Nanobody design against a DUF493 domain-containing protein

A tyrosine at the start of a strand, just past a polar loop rich in serine and lysine, is the landmark of this site on a DUF493 domain-containing protein from Bacteroidota. The site also includes leucine-rich helical surface and the target's C-terminal tail. All structures and outcomes here are computational predictions, not experimental measurements.

Target sequence: MEDLEALLGRLREKLSEQSWPDVYFFKFIVPTDNEKIGMIYAMFDDSADIQMHESKSNKYTSVSIKTVMIDVESILDIYRKASKIEGIISL

Starting nanobody sequence: QVQLVESGGGLVQPGGRLRLSCAASGFTFSNIFVQWYRQSPGTERELVAAIFVSSGVTDYGDSVKGRFTISRDNAKTTVYLEMNSLKPEDTATYYCSAGYLFAEYWGRGTQVTVSS

Co-folded model of the target and the binder:
Amino acid sequence: MEDLEALLGRLREKLSEQSWPDVYFFKFIVPTDNEKIGMIYAMFDDSADIQMHESKSNKYTSVSIKTVMIDVESILDIYRKASKIEGIISL
Amino acid sequence: QVQLVESGGGLVQPGGRLRLSCAASGFTFSNIFVQWYRQSPGTERELVAAIFVSSGVTDYGDSVKGRFTISRDNAKTTVYLEMNSLKPEDTATYYCSAGYLFAEYWGRGTQVTVSS
Repeated sequence: MEDLEALLGRLREKLSEQSWPDVYFFKFIVPTDNEKIGMIYAMFDDSADIQMHESKSNKYTSVSIKTVMIDVESILDIYRKASKIEGIISL
Repeated sequence: QVQLVESGGGLVQPGGRLRLSCAASGFTFSNIFVQWYRQSPGTERELVAAIFVSSGVTDYGDSVKGRFTISRDNAKTTVYLEMNSLKPEDTATYYCSAGYLFAEYWGRGTQVTVSS
């Protein structure tokens, strides 16, 4: 069984090697579903630069977000929220 | 620990067939998004096919739609690319990649050459 907090712990160690605040890039991939896409958008405010690309067949959607993050814990909290979206892949 | 290993490339005549394999180890296979890319010298990588391993949802690039099929075998933790009706323009190095929990992993690639 994967343990989300153990995986986030490894990510925390990696991210702590740089200074914050700084720009962070998120990328998520989901099977195309307006509700799931809306849930991703709701995790970010209006200052985030969000680029969405639907596959040509519209079977999946990638969402790329460029935004300033104030600290490591805020990044990890985004990944925790994302993990609740069924079928999401966090890159 | 985590590895992707491509195999199945080779030399084939136009109109021929090949099946590429992307063997995955070291992560939970059901929770990955696998893509096949190809690249010819002097070009950017081109998306060929993609699969959500959990749902089986697939997608294809325009240039290969109808000719290539992506699939998975969960028991062998392997994703396949079946390539039919091969053309000289399909000549490229084929790479598999897997998106898995905060990281993207890549194989070393396998060469496919379509020539008479």

Each design is compared with the parent sequence, the best so far, and its mutations carry forward only if it is computed to improve on that parent. The starting nanobody cannot be placed on the target with confidence.

The first design exchanges two neighboring CDR3 residues through L101F and F102L, neither of which has reliable contacts beforehand. The exchange is favored by the calculation and becomes the parent sequence. Binder F101 now rests against target L7, L8, Y79 and S90, while L102 meets target L11, Y79 and L91 and forms a backbone-to-backbone hydrogen bond with S90. This order of ring and branched chain probably fits the hydrophobic surface better, though neither mutation can be credited alone.

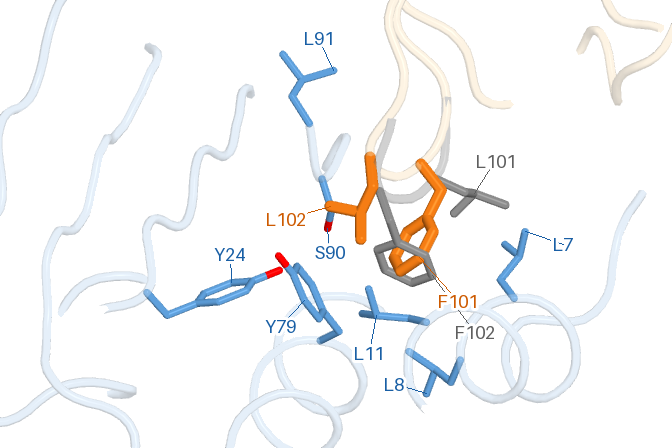
L101F and F102L, with old side chains in gray, new ones in orange and target residues, including L7, L8, L11 and Y79, in blue. In every panel, a dashed line is a polar contact in that particular model; the discussion ignores those that don't recur across predictions.

F52D in CDR2 is paired with L102F. Binder F52 lies against target I29, V30, P31, Y60 and I89, and L102 against L11, Y79 and L91. The result is a large predicted loss, with no dependable binding mode. Burying a carboxylate among nonpolar groups is a likely cost, although the ring at 102 may contribute.

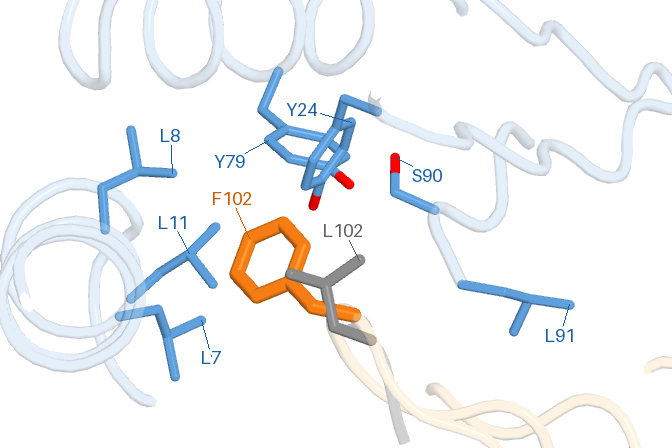
L102F beside target L11, Y79, S90 and L91.

D59N alters a CDR2 aspartate that hydrogen bonds to target S55 and S57 and contacts K59 and Y60. It is strongly disfavored by the calculation, and the nanobody's placement becomes uncertain. Asparagine is nearly the same size, so this loop appears to need the negative charge or the two accepting oxygens of a carboxylate.

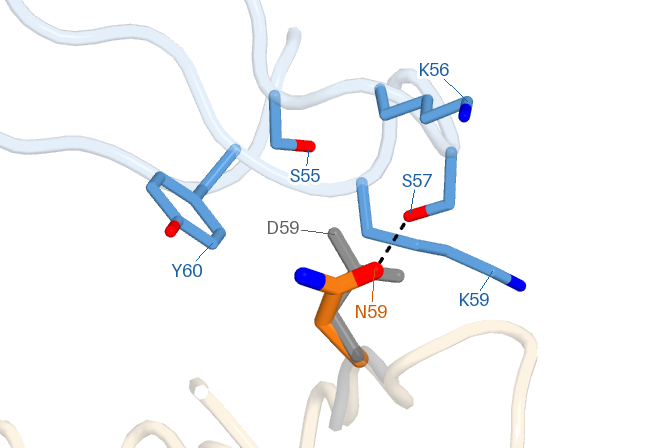
D59N with target S55, K56, S57, K59 and Y60.

F33V and F52I replace two rings with branched side chains. Binder F33, in CDR1, touches target I29 and Y60, both also part of the patch under F52. This design is a far poorer predicted binder. No reliable complex emerges, perhaps because the smaller residues cannot cover the surface the rings share.

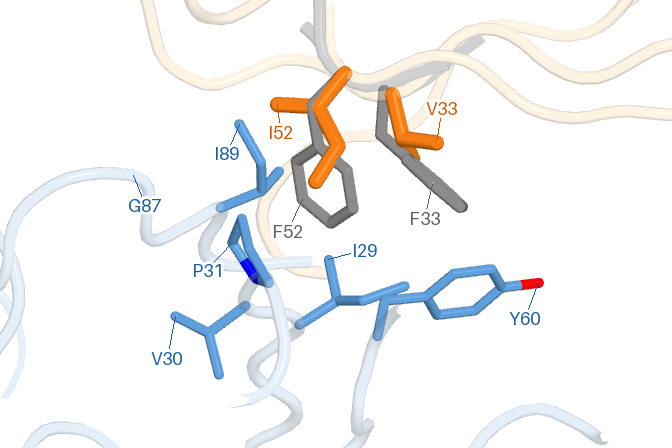
F33V and F52I, laid onto the earlier design's pose, with target I29, V30, P31, Y60 and I89.

L102W enlarges the binder leucine that sits among target L11, Y79 and L91. The mutation is expected to reduce affinity. Tryptophan keeps the backbone hydrogen bond and reaches target L7 and L8, but it leaves L91, and binder F101 loses its contacts with L8, Y79 and S90. The indole seems to take space from its own neighbor.

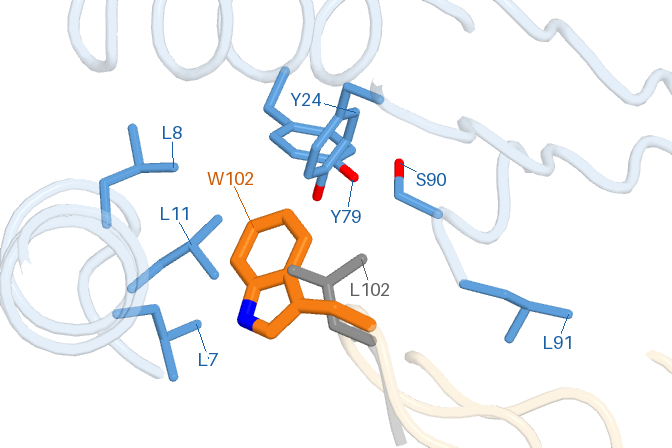
L102W among target L7, L8, L11, Y79 and S90.

T28S removes a methyl group from a CDR1 residue that contacts target M1 and hydrogen bonds to the backbone of E2. Predicted binding is essentially unchanged, so the parent sequence stays. Serine keeps the M1 contact without the hydrogen bond, suggesting that this bond is worth little.

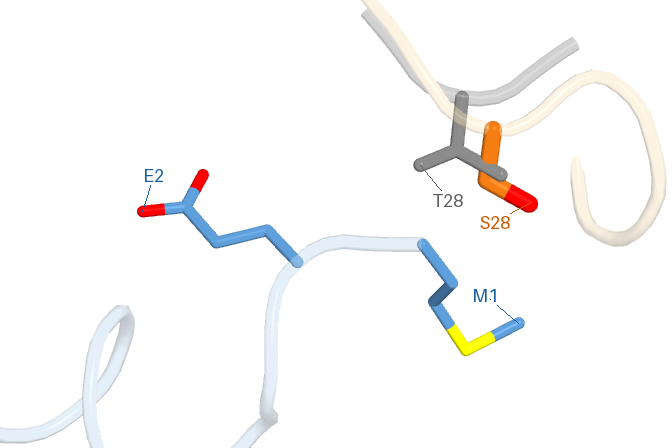
T28S next to target M1 and E2.

S55A changes a binder CDR2 serine that only grazes target P31. The calculation is indifferent, and the mutation is not kept. Alanine has no consistent target contact, and a salt bridge from binder D62 to target K56 disappears, apparently at little cost.

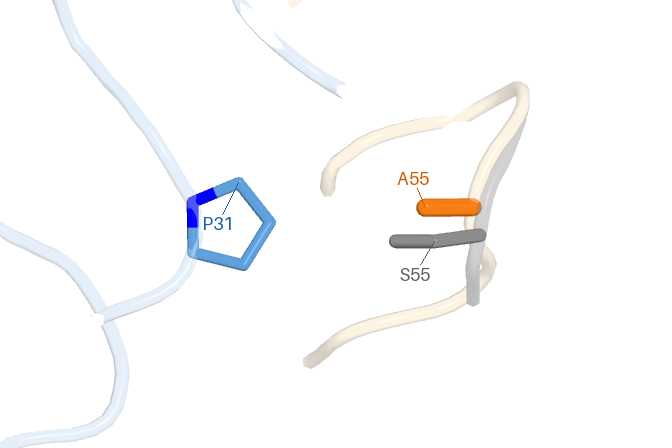
S55A near target P31.

I32V and D59Y alter a CDR1 residue that brushes target I89 and the aspartate bonded to target S55 and S57. Together they are computed to be highly unfavorable, leaving no trustworthy pose. A bulky, neutral tyrosine probably cannot stand in for the carboxylate, in keeping with D59N.

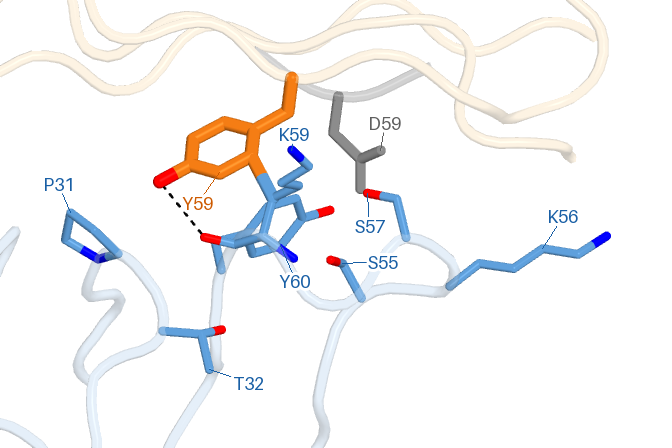
D59Y with target P31, S55, K56, S57, K59 and Y60.

S30G, at a CDR1 position in light contact with target M1, accompanies D59A at the target's S55 and S57 loop. Affinity is expected to fall sharply, and the model finds no convincing arrangement. Alanine offers no side-chain hydrogen bonds, which could explain the loss, though flexibility from the glycine may add to it.

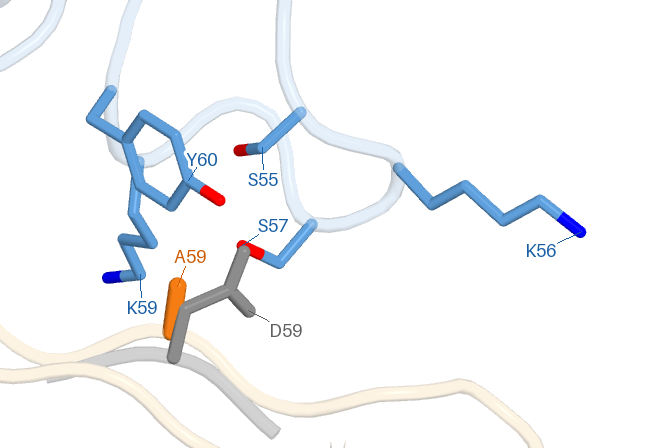
D59A facing target S55, K56, S57, K59 and Y60.

N31R and I32V change adjacent CDR1 residues that skim target I89, with N31 also near I88. The pair is computed to be about neutral and is not retained. Arginine makes only glancing contact with target D3, L4 and I89, and valine stays near I89. Binder F33 gains contact with I89 while D62 loses its salt bridge, changes that may be minor or may cancel.

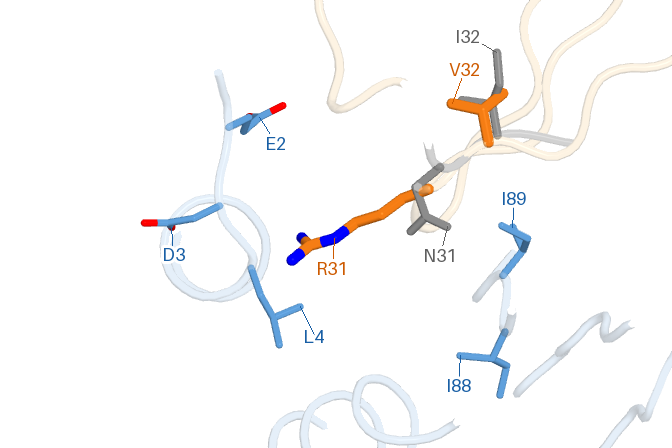
N31R and I32V near target D3, L4, I88 and I89.

G99L and Y100F are both in CDR3, where G99 lies loosely by target I89 and L91, and Y100 by E2, L7, S90 and L91. This design is a better predicted binder, and both mutations carry forward. L99 settles against target L91, while F100 only brushes I89 and S90. Filling the space beside L91 is a plausible reason, but the two effects are not separated.

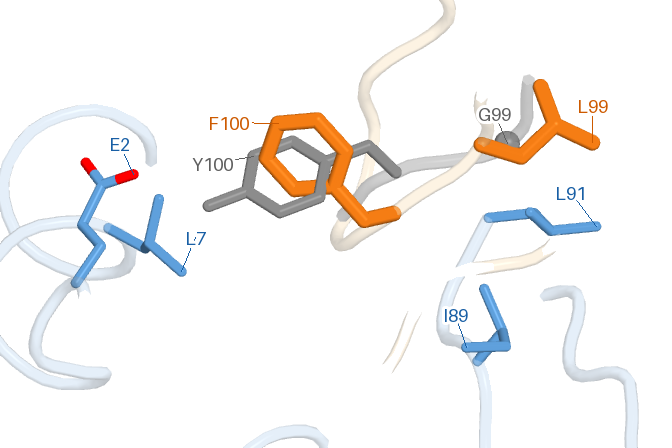
G99L and Y100F with target E2, L7, I89 and L91.

F33L and F52I substitute the binder rings that share target I29 and Y60. The calculation disfavors them heavily. L33 shifts to target I89, and I52 contacts P31, Y60, G87 and I89, with a backbone hydrogen bond to Y60. Binder A50 and V57 also reach Y60, while T28 leaves M1. Neither new residue reaches target I29 or V30, and the added contacts apparently do not compensate.

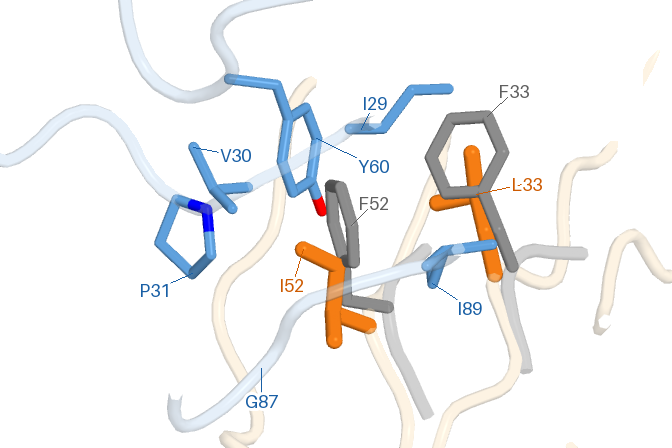
F33L and F52I over target I29, V30, P31, Y60 and I89.

I32V, now on its own, shortens the binder residue at the edge of target I89. It gives a predicted gain and joins the parent sequence. Valine makes the same faint contact, so the contacts do not explain the result. It does point toward D59Y as the cause of the earlier loss with I32V, although the parent differed then.

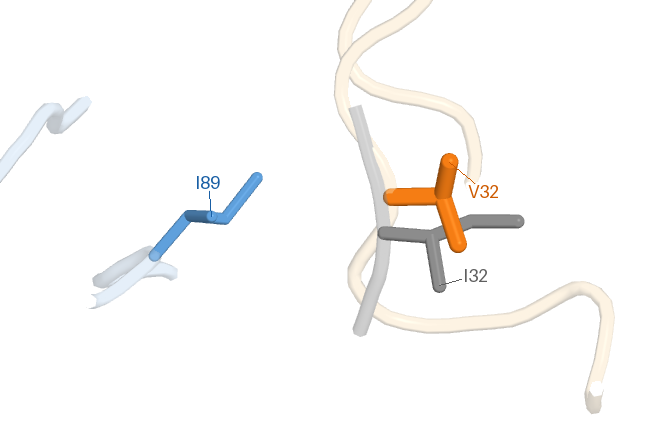
I32V beside target I89.

F52Y adds a hydroxyl to the binder ring lying on target V30, P31, Y60 and I89, and F101L removes the ring lying on L4, L7, L8, Y79 and S90. The combination is expected to reduce affinity greatly, and the complex is no longer modelled with confidence. The hydroxyl may be hard to bury, leucine may cover the helices poorly, or both.

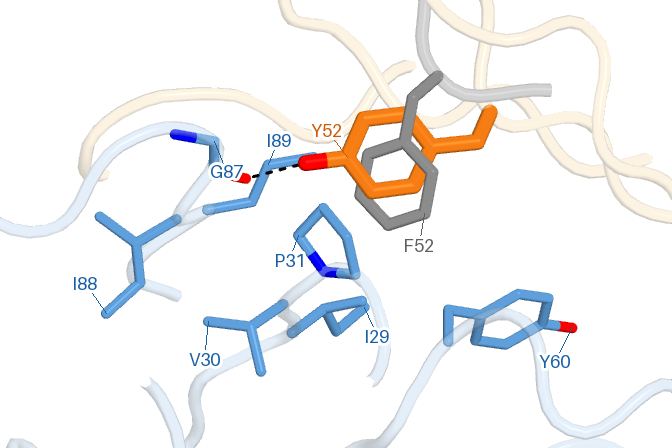
F52Y with target I29, V30, P31, Y60 and I89.

N31L and L99N reverse the polarity of two binder positions. In this parent sequence, N31 hydrogen bonds to the backbone of target I88, and L99 leans on L91. A large predicted loss follows, without a well-defined pose. Either could be responsible, since a leucine side chain cannot make that bond and asparagine is a poor partner for L91.

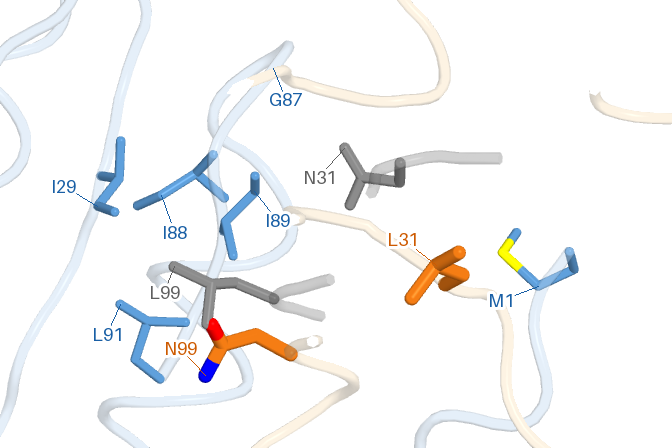
N31L and L99N near target G87, I88, I89 and L91.

S30H changes a binder residue marginally in touch with target M1, while F52L replaces the ring over V30, P31, Y60 and I89. The design is computed to be very unfavorable. Histidine finds no stable partner, and leucine loses V30 while keeping the other three and adding a backbone hydrogen bond to Y60. Binder N31 also loses its bond to target I88, and D59 its packing with target K59. Leucine probably fills the patch less well and disturbs nearby contacts.

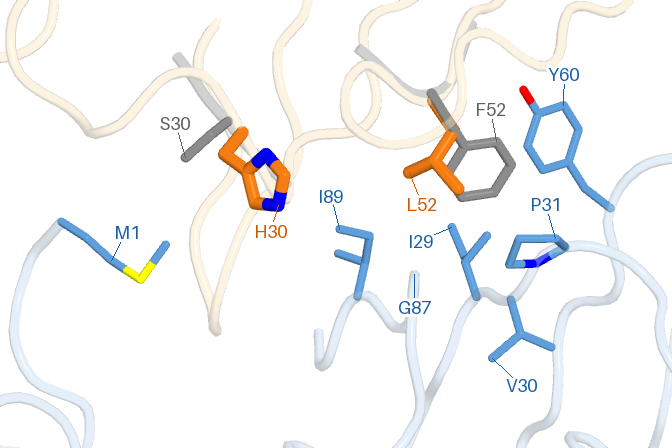
S30H and F52L with target M1, V30, P31, Y60 and I89.

F33L and L99I alter the binder ring on target I29 and Y60 and the leucine on target L91. They yield a much poorer predicted binder. Both new side chains move to target I89. Binder N31 trades its bond to target I88 for one to G87, T58 and F101 gain contacts with K59 and L11 respectively, and T28 lets go of M1. Hydrophobicity alone seems insufficient when a different shape leaves the original partners behind.

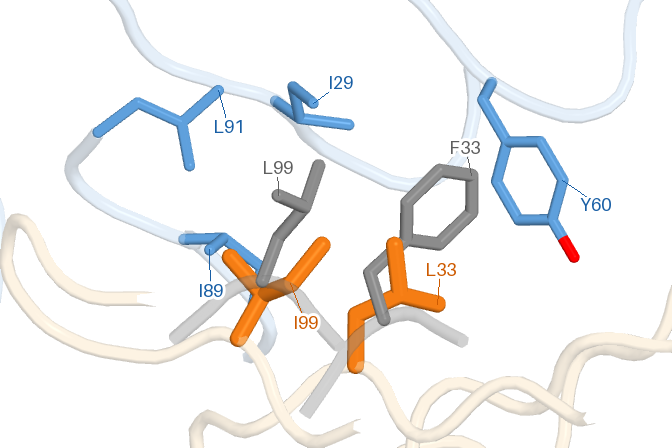
F33L and L99I with target I29, Y60, I89 and L91.

T28S and T58A trim two binder threonines. T28 contacts target M1 and hydrogen bonds to its backbone, while T58, in CDR2, just reaches target K59. The pair is expected to enhance affinity and is kept. S28 retains the M1 contact without the bond, and A58 remains peripheral. Binder A50 now meets target Y60, and D59 adds contact with S55 and a bond to the S57 backbone. Because T28S was neutral in an earlier parent, T58A may be helping CDR2 settle, but it is not tested alone.

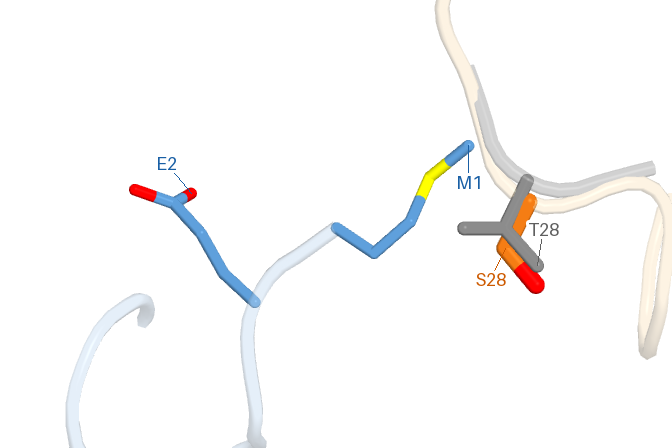
T28S alongside target M1 and E2.

This design is the best overall, a far better predicted binder than the start, with a confidently modelled interface. It carries T28S, I32V, T58A, G99L, Y100F, L101F and F102L.

Final nanobody sequence: QVQLVESGGGLVQPGGRLRLSCAASGFSFSNVFVQWYRQSPGTERELVAAIFVSSGVADYGDSVKGRFTISRDNAKTTVYLEMNSLKPEDTATYYCSALFFLAEYWGRGTQVTVSS

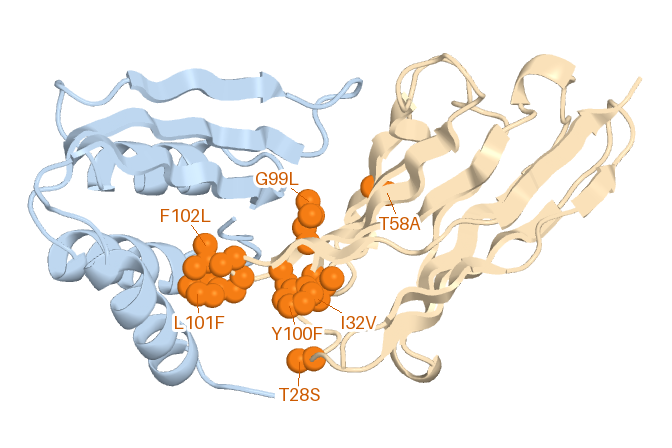
The whole final complex, with the target in pale blue, the binder in pale orange and side chains that differ from the start as orange spheres.

The predictions favor a binder that covers two hydrophobic patches and anchors the polar loop. At the target's helices and tail, they favor F101 against L4, L7, L8 and Y79, next to the smaller L102, which contacts L11, Y79 and L91 and pairs its backbone with S90. Binder L99 adds cover for target L91. On the patch formed by target I29, V30, P31, Y60 and I89, they favor phenylalanine at binder positions 33 and 52. Every design replacing either ring is strongly disfavored, although each also carries a second mutation.

The clearest single preference is aspartate at binder position 59, which bonds to target S55 and S57 and to the backbone from K56 through K59. Binder framework residues D62 and K65 support it at target K56 and S57, though the D62 salt bridge appears dispensable. Around the rim, the favored design has N31 bonded to the target I88 backbone, valine at 32 and small residues at 28 and 58. The calculations argue against a neutral residue at 59 and tryptophan at 102 and, less directly, against aliphatic replacements for the rings at 33, 52 and 101 or polar groups at 52 and 99.